# Mutating a minibinder against a DUF3037 domain-containing protein

The target is a DUF3037 domain-containing protein from Hyphomicrobiales.

Target sequence: MIRESQGYFSLVQYSEFPERAEFVNIGVIVFAHASVFVKFSHSPRRAEQAFKIHLGNHFQHLKESMEGRLRYEFGNGWDREKIEKFIGLRSGKVRLSPVRSVLVKDPEKLVSELFEKLVGEVPSSPRGQRLSTKLAQAFRSNGVEDFLVKPDPVHLSGGVKIEVPFAYQNGVFNLIDAVSLAGDPDKALNRVSPHMIEGELLYQETALDRPARLVVVGDDAQAQDAEFVNMIAEQMDRHHVRFYTLNEIEPLVRDIRQNYVLHR

Starting minibinder: MALKVEVLKINDDGSLTFEIRDLNTGKIKTAVGLLWENEEDKTKDRTYFFQTKSDDGKTKYLIKIVITKDGKISIDIEELER

Co-folded model of the target and the binder:
Amino acid sequence: MIRESQGYFSLVQYSEFPERAEFVNIGVIVFAHASVFVKFSHSPRRAEQAFKIHLGNHFQHLKESMEGRLRYEFGNGWDREKIEKFIGLRSGKVRLSPVRSVLVKDPEKLVSELFEKLVGEVPSSPRGQRLSTKLAQAFRSNGVEDFLVKPDPVHLSGGVKIEVPFAYQNGVFNLIDAVSLAGDPDKALNRVSPHMIEGELLYQETALDRPARLVVVGDDAQAQDAEFVNMIAEQMDRHHVRFYTLNEIEPLVRDIRQNYVLHR
Amino acid sequence: MALKVEVLKINDDGSLTFEIRDLNTGKIKTAVGLLWENEEDKTKDRTYFFQTKSDDGKTKYLIKIVITKDGKISIDIEELER
């Protein structure tokens, strides 16, 4: 039985014009189990959209400064009086909401749940997040999900880092990511161009050791036309990237299934 | 010490612009520390906190900067456990 304990939470709130009393939530602070847990938005987009501003690195500085203050104030514990005194502090365009009581079983889970409900990240491009889900569903529907793993990030020259949701081994270690081909060709090209660089570097740096390859699945449901998709496929091939589309994913599925190599 | 900190200016809104140098890599970044004070408590020294990581991400630090009412600056840098 997991025991609940008395805890508290407060919201970190931002306003470009605090004199108007118009604030947006950018983070959650949870006080539980004699410790403090905090979650901030990953990006400033909510505040930027709400106030039509650009925050840039200032948002990261805000997070780091708040984390420092929380560590100083509560690193050795807390009580309700200390929390209430702290929430009365202000920092220019940032304030903390009145403290609220909560019963806590798992503080890290609670801080994430409160963040999702009361703060929320400005949705990342629906295409990116939905694409990972669509791709997982396609693999599951075709019975190859169990042949895939979540790979560790791959670090390459020049600080290039490849983080992808799926991988499989067929003699070559295949790193699989997805990308949207929807919308304006210039924007679609911008989304795919980094993969071409990543694929080239991955191929060159692993060819003599443990060969690896980038595999990109393009979501072509809302692509402008087949000629654009073909151009992308040609460019991917030139950069040593295996390219497939969600509408024609069967060749990739077949490759995963037919070339599955048992781990030794 | 693995970090060096230098105060650059106090901004109009009370925040502090300062530089952090990672002594292992030589990289410098400019940072802004927010002033967390009661608006009515203007008689006290200004204290700024900033939690950051070394450039390689392996070490966390707590930076404390105190600026007295007469302008004296003291800087403490504490290495934190992971």
């Amino acid at each position: 039985m997991i025991r609940e304990s008395q805890g508290y939470f407060s919201l970190v709130q931002y306003s470009e014009f605090p004199e108007r009393a118009e604030f947006v939530n950018i983070g959650v602070i949870v006080f539980a189990h004699a410790s403090v847990f905090v979650k901030f938005s990953h990006s400033p987009r909510r505040a930027e959209q709400a106030f039509k501003i650009h925050l840039g690195n200032h948002f990261q500085h805000l997070k780091e400064s708040m984390e420092g203050r929380l560590r100083y104030e509560f690193g050795n514990g807390w009580d309700r009086e200390k929390i209430e005194k702290f929430i009365g502090l202000r920092s220019g365009k940032v304030r903390l909401s009145p403290v609220r009581s909560v019963l806590v079983k798992d503080p890290e889970k609670l801080v994430s749940e409160l963040f999702e409900k009361l703060v929320g990240e400005v949705p990342s491009s629906p295409r990116g997040q939905r694409l990972s889900t669509k791709l997982a569903q396609a693999f599951r529907s075709n019975g190859v999900e169990d042949f895939l793993v979540k790979p560790d990030p791959v670090h390459l020259s020049g600080g290039v880092k490849i983080e992808v949701p799926f991988a499989y081994q067929n003699g070559v270690f295949n790193l699989i990511d997805a990308v949207s081909l929807a919308g304006d060709p210039d924007k679609a090209l911008n989304r795919v161009s980094p993969h071409m660089i990543e694929g080239e570097l991955l191929y060159q740096e692993t060819a003599l050791d443990r060969p690896a390859r980038l595999v990109v699945v393009g979501d072509d449901a809302q692509a402008q036309d087949a000629e654009f998709v073909n151009m992308i496929a040609e460019q991917m091939d030139r950069h040593h990237v295996r390219f497939y589309t969600l509408n024609e994913i069967e060749p990739l599925v077949r490759d995963i299934r037919q070339n599955y190599v048992l781990h030794r | 010490m693995a970090l060096k900190v230098e105060v650059l200016k106090i901004n109009d809104d009370g925040s502090l612009t300062f530089e952090i140098r990672d002594l292992n890599t030589g990289k410098i970044k400019t940072a802004v520390g927010l002033l967390w004070e009661n608006e009515e408590d203007k008689t006290k020294d200004r204290t700024y906190f900033f939690q950051t990581k070394s450039d390689d991400g392996k070490t966390k630090y707590l930076i404390k900067i105190v600026i007295t009412k007469d302008g004296k600056i003291s800087i403490d840098i504490e290495e934190l456990e992971r």

Every structure and binding outcome here is computed, and none has been measured.

## Round 1: F49Y and K64W

Should F49Y and K64W be adopted, the target is predicted to be held far more weakly than by the reference, meaning the best design so far, here the starting one.

Binder Phe49, on strand 4, lies against target Gly68, Arg69 and Tyr72, while binder Lys64, on strand 5, only grazes that tyrosine. The variant cannot be placed reliably, so there are no new contacts to read. Both mutations add bulk near target Tyr72 and may crowd it, but their effects cannot be separated.

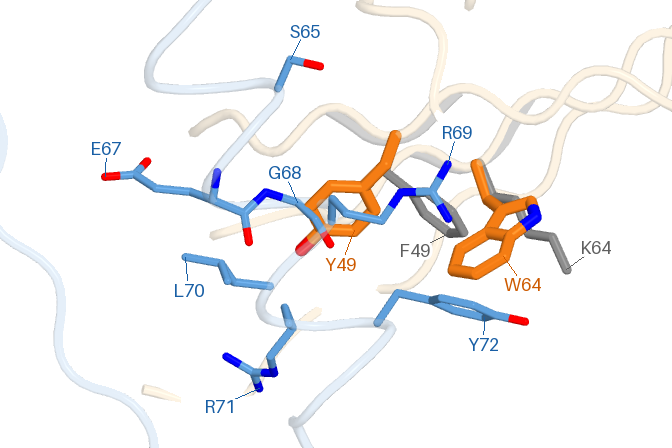
F49Y and K64W overlaid on the reference pose near target Gly68, Arg69 and Tyr72, with old side chains gray, new ones orange and target residues blue. Dashes in these pictures mark polar contacts in a single prediction; the text follows the consensus of the predictions, so the two can differ.

## Round 2: L34P and L35V

With L34P and L35V, predicted affinity is sharply down.

In the reference, binder loop residue Leu34 rests against target Leu62, Ser65 and Ser91 and has a backbone hydrogen bond to Ser65. Binder Leu35 adds another, to target Ser91. The variant has no dependable pose. Proline restricts the backbone and lacks an amide hydrogen, and valine branches close to the main chain, so either could disturb this loop.

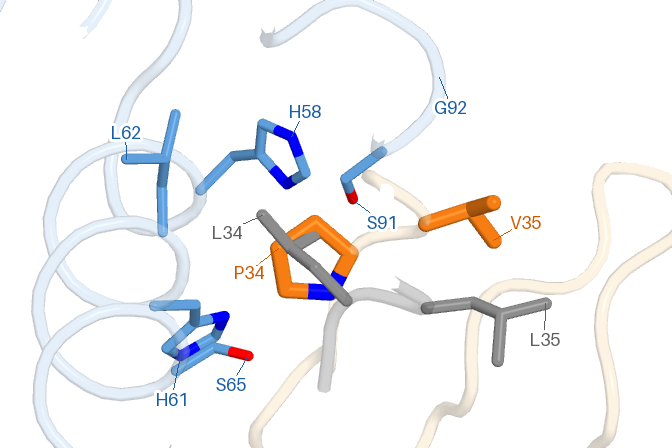
L34P and L35V overlaid on the reference pose near target Leu62, Ser65 and Ser91.

## Round 3: F49H and Q51N

The binder is altered by F49H and Q51N, and its predicted grip on the target loosens greatly.

Binder Gln51, also on strand 4, forms a main-chain hydrogen bond with target Glu64 and leans on Glu67. Asparagine shortens its reach, while histidine gives binder position 49 a smaller, more polar ring. Poorer packing against the target helix is plausible, though without a trustworthy pose that remains an inference.

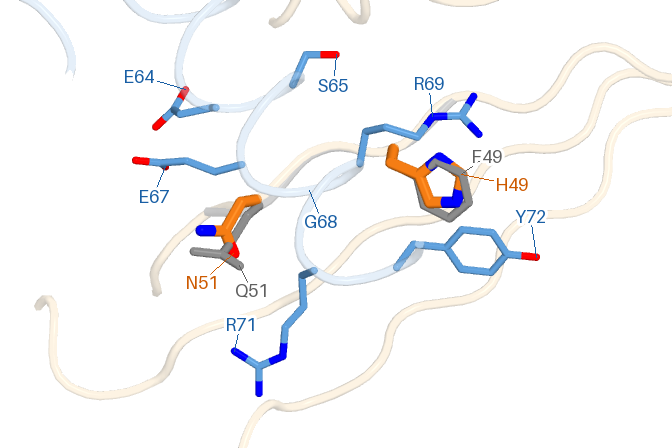
F49H and Q51N overlaid on the reference pose near target Glu64, Glu67, Arg69 and Tyr72.

## Round 4: V32S and L80M

Should V32S and L80M be adopted, the target is expected to be held more weakly.

Binder Val32, on strand 3, packs against target His61 and has a backbone hydrogen bond to it. Serine loses both interactions and merely brushes target His61 and Ser65. At binder position 80, methionine meets target Arg71 as leucine does, and binder Gln51 gains a hydrogen bond to target Glu67. The contacts point toward V32S as the cost, although it is not tested alone.

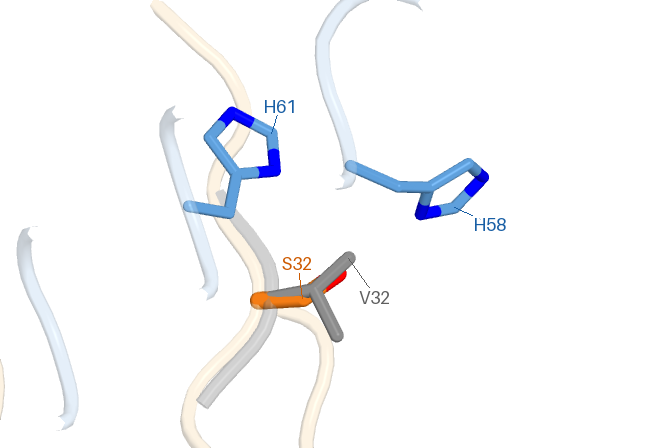
V32S beside target His58 and His61.

## Round 5: Q51V and L62S

For Q51V with L62S, computed affinity is far down.

Binder Leu62, on strand 5, covers target Gly68. A glycine leaves a helix surface open to a partner's nonpolar side chain, and serine is probably too small and polar to cover it. Valine also changes the side chain facing target Glu67. No reliable complex emerges to help apportion the loss.

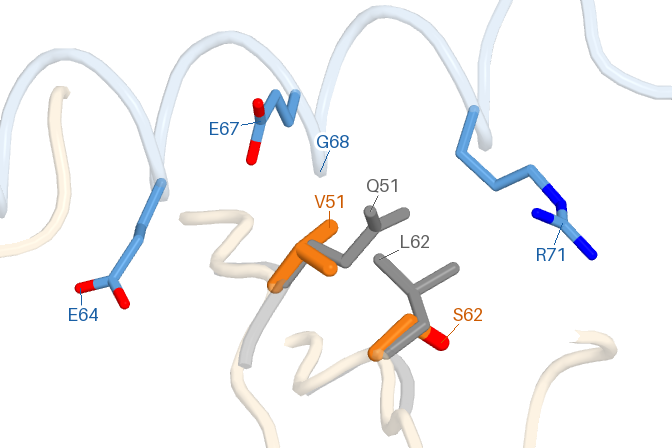
Q51V and L62S overlaid on the reference pose near target Glu64, Glu67 and Gly68.

## Round 6: Q51V

The binder is altered by Q51V alone, and its modelled grip is greatly loosened.

Again the pose is uncertain. In this background, losing the glutamine beside target Glu64 and Glu67 is enough for a large drop, so round 5 tells us little about L62S. The starting design remains the reference.

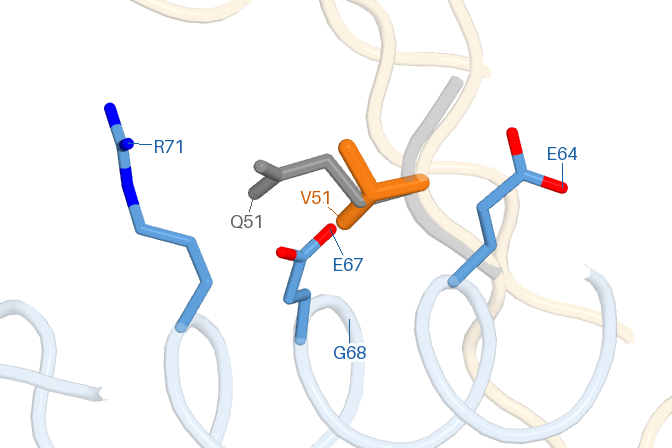
Q51V overlaid on the reference pose near target Glu64, Glu67 and Arg71.

## Round 7: W36F and F50Y

Should W36F and F50Y be adopted, the target is predicted to be held more tightly. Both pass into the reference.

Binder Trp36 reaches from its loop into a largely nonpolar patch around target Met66, Leu89, Val94 and Leu96. Phenylalanine touches fewer target residues, but keeps Met66, Leu89 and Ser91, adds Ser65 and gains a backbone hydrogen bond to Arg69. Binder Tyr50 retains the old ring's packing with target His61 and Glu64 and adds a hydrogen bond to His61.

Elsewhere, binder Gln51 hydrogen-bonds to target Glu67, binder Leu62 reaches target Tyr72, and binder Thr30 loses its backbone bond to target His61. Either an easier ring fit or the added hydroxyl could account for the gain.

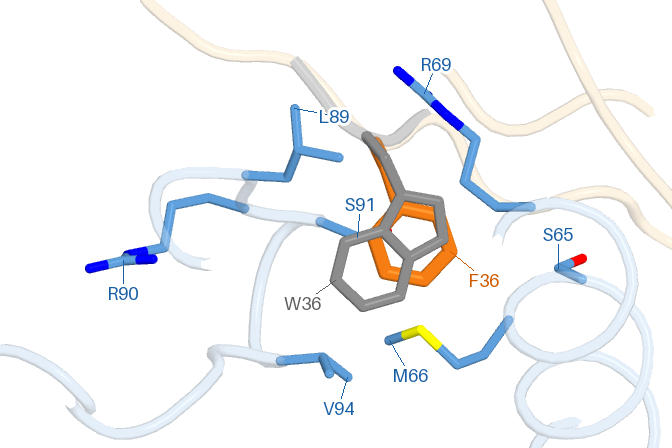
W36F among target Met66, Arg69, Leu89, Ser91 and Val94.

## Round 8: D41E

With D41E, predicted affinity is up, and the mutation is kept.

Binder Asp41, on helix 1, only skims target Leu89. Glutamate carries the same charge one methylene farther and forms a salt bridge with target Arg69. As this is the only mutation, the extra reach is the likely explanation.

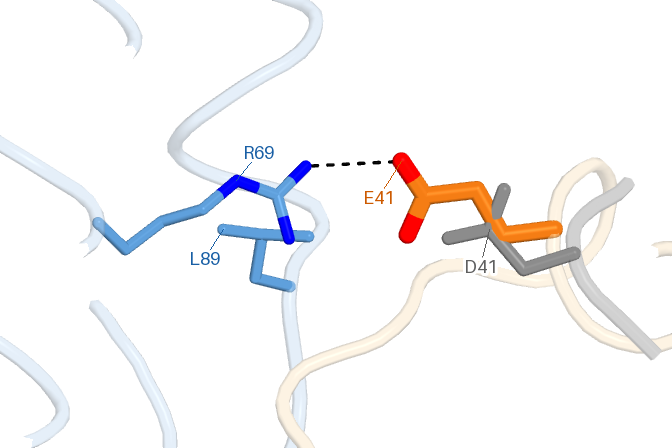
D41E beside target Arg69 and Leu89.

## Round 9: F36Y and Q51Y

The binder is altered by F36Y and Q51Y, which greatly loosens its computed grip.

In the reference, binder Phe36 contacts target Ser65, Met66, Arg69, Leu89, Ser91 and Val94. Tyrosine keeps only Met66 and Val94, and binder Leu35 and Glu37 lose their backbone bonds to target Ser91 and Arg90. Binder Tyr51 keeps the main-chain bond to target Glu64 and reaches Arg71, but drops the hydrogen bond to Glu67. The hydroxyl at binder position 36 may fit the nonpolar patch poorly and unseat the loop, although Q51Y could contribute.

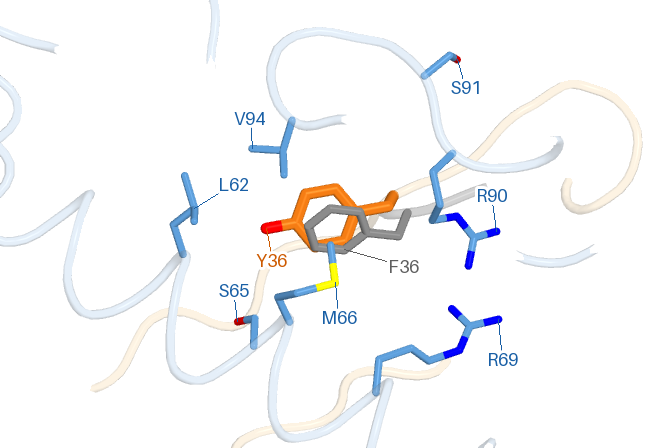
F36Y among target Met66, Arg90, Ser91 and Val94.

## Round 10: F36E and L80E

Should F36E and L80E be adopted, the target is expected to be held far more weakly.

Binder Glu36 gives up the nonpolar patch for salt bridges with target Arg69 and Arg90. Binder Glu80 finds no stable partner, whereas leucine packs against target Arg71. The pose shifts, bringing binder Asp13 to target His58 and Lys93, while binder Val32 and Leu34 lose contacts with target His61. The new polar interactions apparently cannot repay the lost packing.

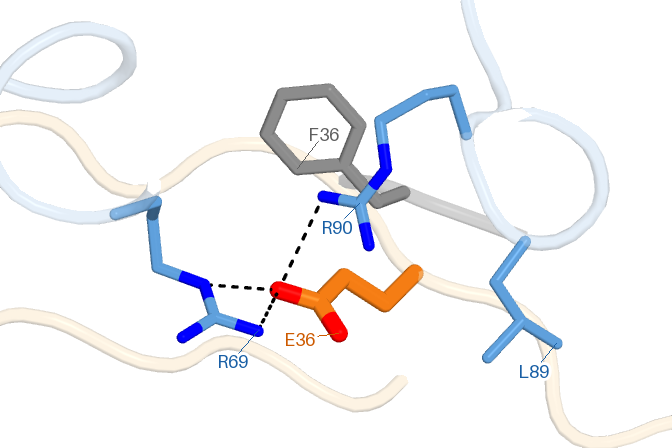
F36E near target Arg69, Leu89 and Arg90, with the reference binder overlaid on the variant's pose.

## Round 11: G33A

For G33A, modelled affinity is essentially flat, so the reference keeps glycine.

Binder position 33, on strand 3, makes only glancing contact with target Ser65 either way. The added methyl seems to find nothing useful to pack against.

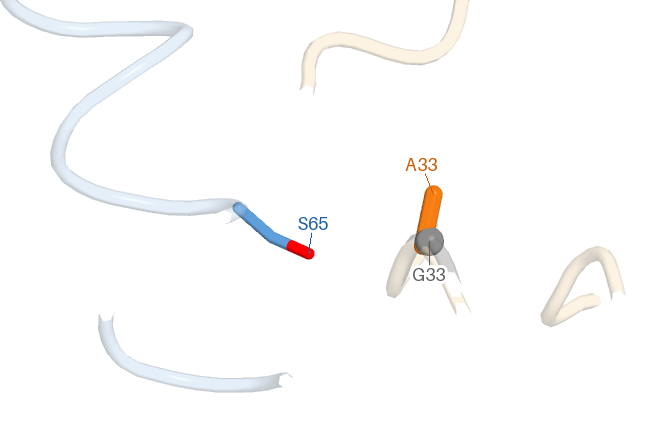
G33A beside target Ser65.

## Round 12: E37Q and Q51V

The binder is altered by E37Q and Q51V, and its predicted grip tightens. This becomes the reference.

Binder Gln37 preserves the main-chain bond with target Arg90. Binder Val51 preserves the one with target Glu64 and still packs against Glu67, though without hydrogen-bonding to it. That glutamate now forms a salt bridge with binder Lys60, perhaps because the shorter valine leaves it accessible.

Yet Q51V alone is very costly in round 6. Its effect may depend on the mutations adopted since, or E37Q may outweigh it; the contacts do not settle which.

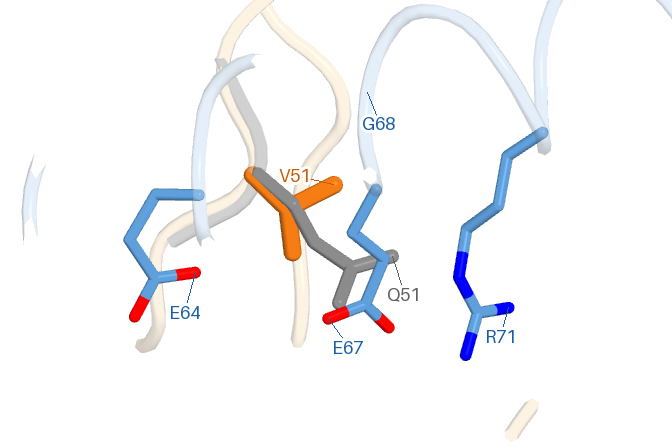
Q51V near target Glu64, Glu67 and Arg71, with the reference binder overlaid on the variant's pose.

## Round 13: L34V and K64R

Should L34V and K64R be adopted, the target is predicted to be held about as tightly. Neither is carried forward.

Binder Val34 loses target His58 but retains His61, Leu62 and the backbone bond to Ser65. Binder Arg64 lies against target Tyr72 without the hydrogen bond that lysine makes. New packing, of binder Phe36 with target Leu62 and binder Leu62 with target Arg71, may offset these losses.

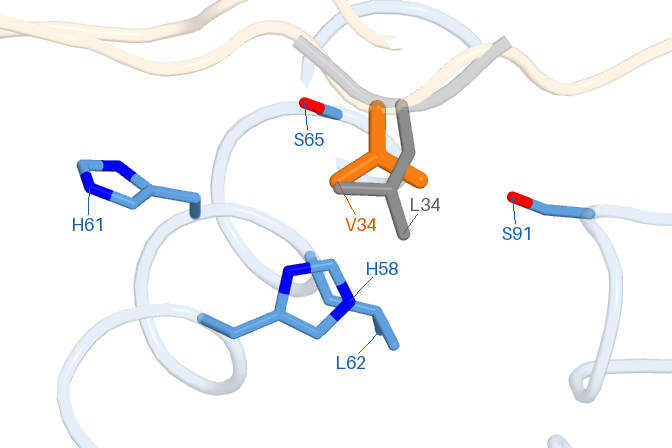
L34V beside target His58, His61, Leu62 and Ser65.

## Round 14: Q37E and F49V

With Q37E and F49V, predicted affinity is steeply down, and the reference stands.

Binder Glu37 keeps its bond with target Arg90, and binder Val49 still meets target Gly68, Arg69 and Tyr72. Although a few contacts appear elsewhere, binder Phe36 loses target Val94 and its bond to Arg69, and binder Leu62 leaves target Tyr72. The ring at binder position 49 may help seat these groups, but Q37E also undoes part of round 12, so the cause is ambiguous.

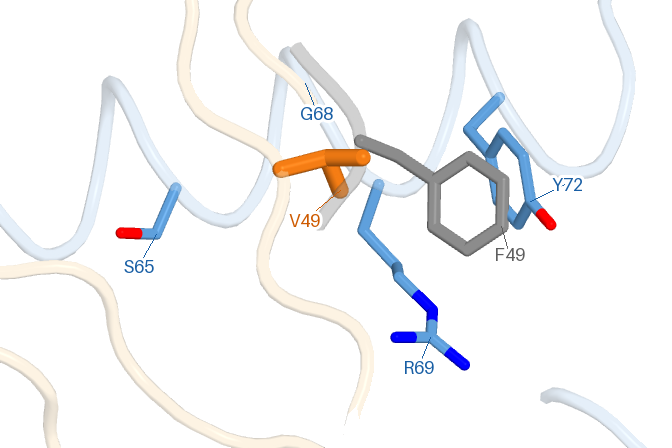
F49V beside target Gly68, Arg69 and Tyr72.

## The final design

The best design is that of round 12, carrying W36F, E37Q, D41E, F50Y and Q51V. It is predicted to bind far better than the start, with a confidently modelled interface.

Final sequence: MALKVEVLKINDDGSLTFEIRDLNTGKIKTAVGLLFQNEEEKTKDRTYFYVTKSDDGKTKYLIKIVITKDGKISIDIEELER

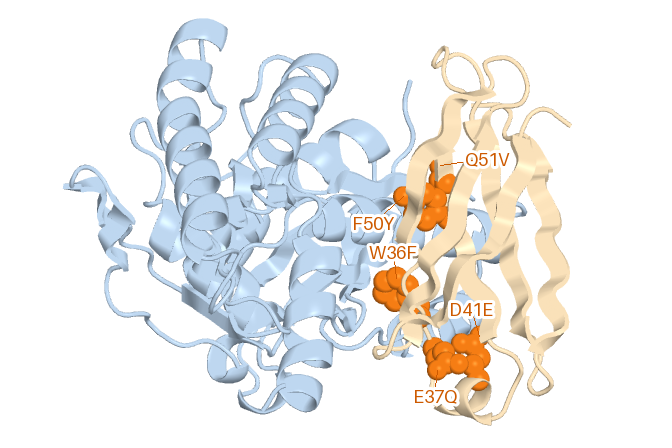
The final complex, with the target pale blue, the binder pale orange and side chains that differ from the start as orange spheres.

## What this target wants

The predictions favor a binder that covers the target's helical surface from His58 to Tyr72 and its loop from Leu89 to Ser91. Between them, binder position 36 does best with phenylalanine, a nonpolar ring without a hydroxyl. Binder residues 34 to 37 supply backbone hydrogen bonds, with leucine or valine acceptable at 34 and glutamine at 37 in the best design.

Along the helix, the favored binder has nonpolar Val32 and hydrogen-bonding Tyr50 at target His61, aromatic Phe49 and aliphatic Leu62 over target Gly68 and Tyr72, and Leu80 against target Arg71. Binder Glu41, long enough to reach target Arg69, is the one gain traceable to a single mutation. Binder Lys60 pairs with target Glu67, and binder Lys64 hydrogen-bonds to target Tyr72. Valine at binder position 51 is favored only in the final combination.

In the binder, the predictions argue against serine at 32, proline at 34, tyrosine or glutamate at 36, and replacing Phe49, though each is tested only alongside a second mutation.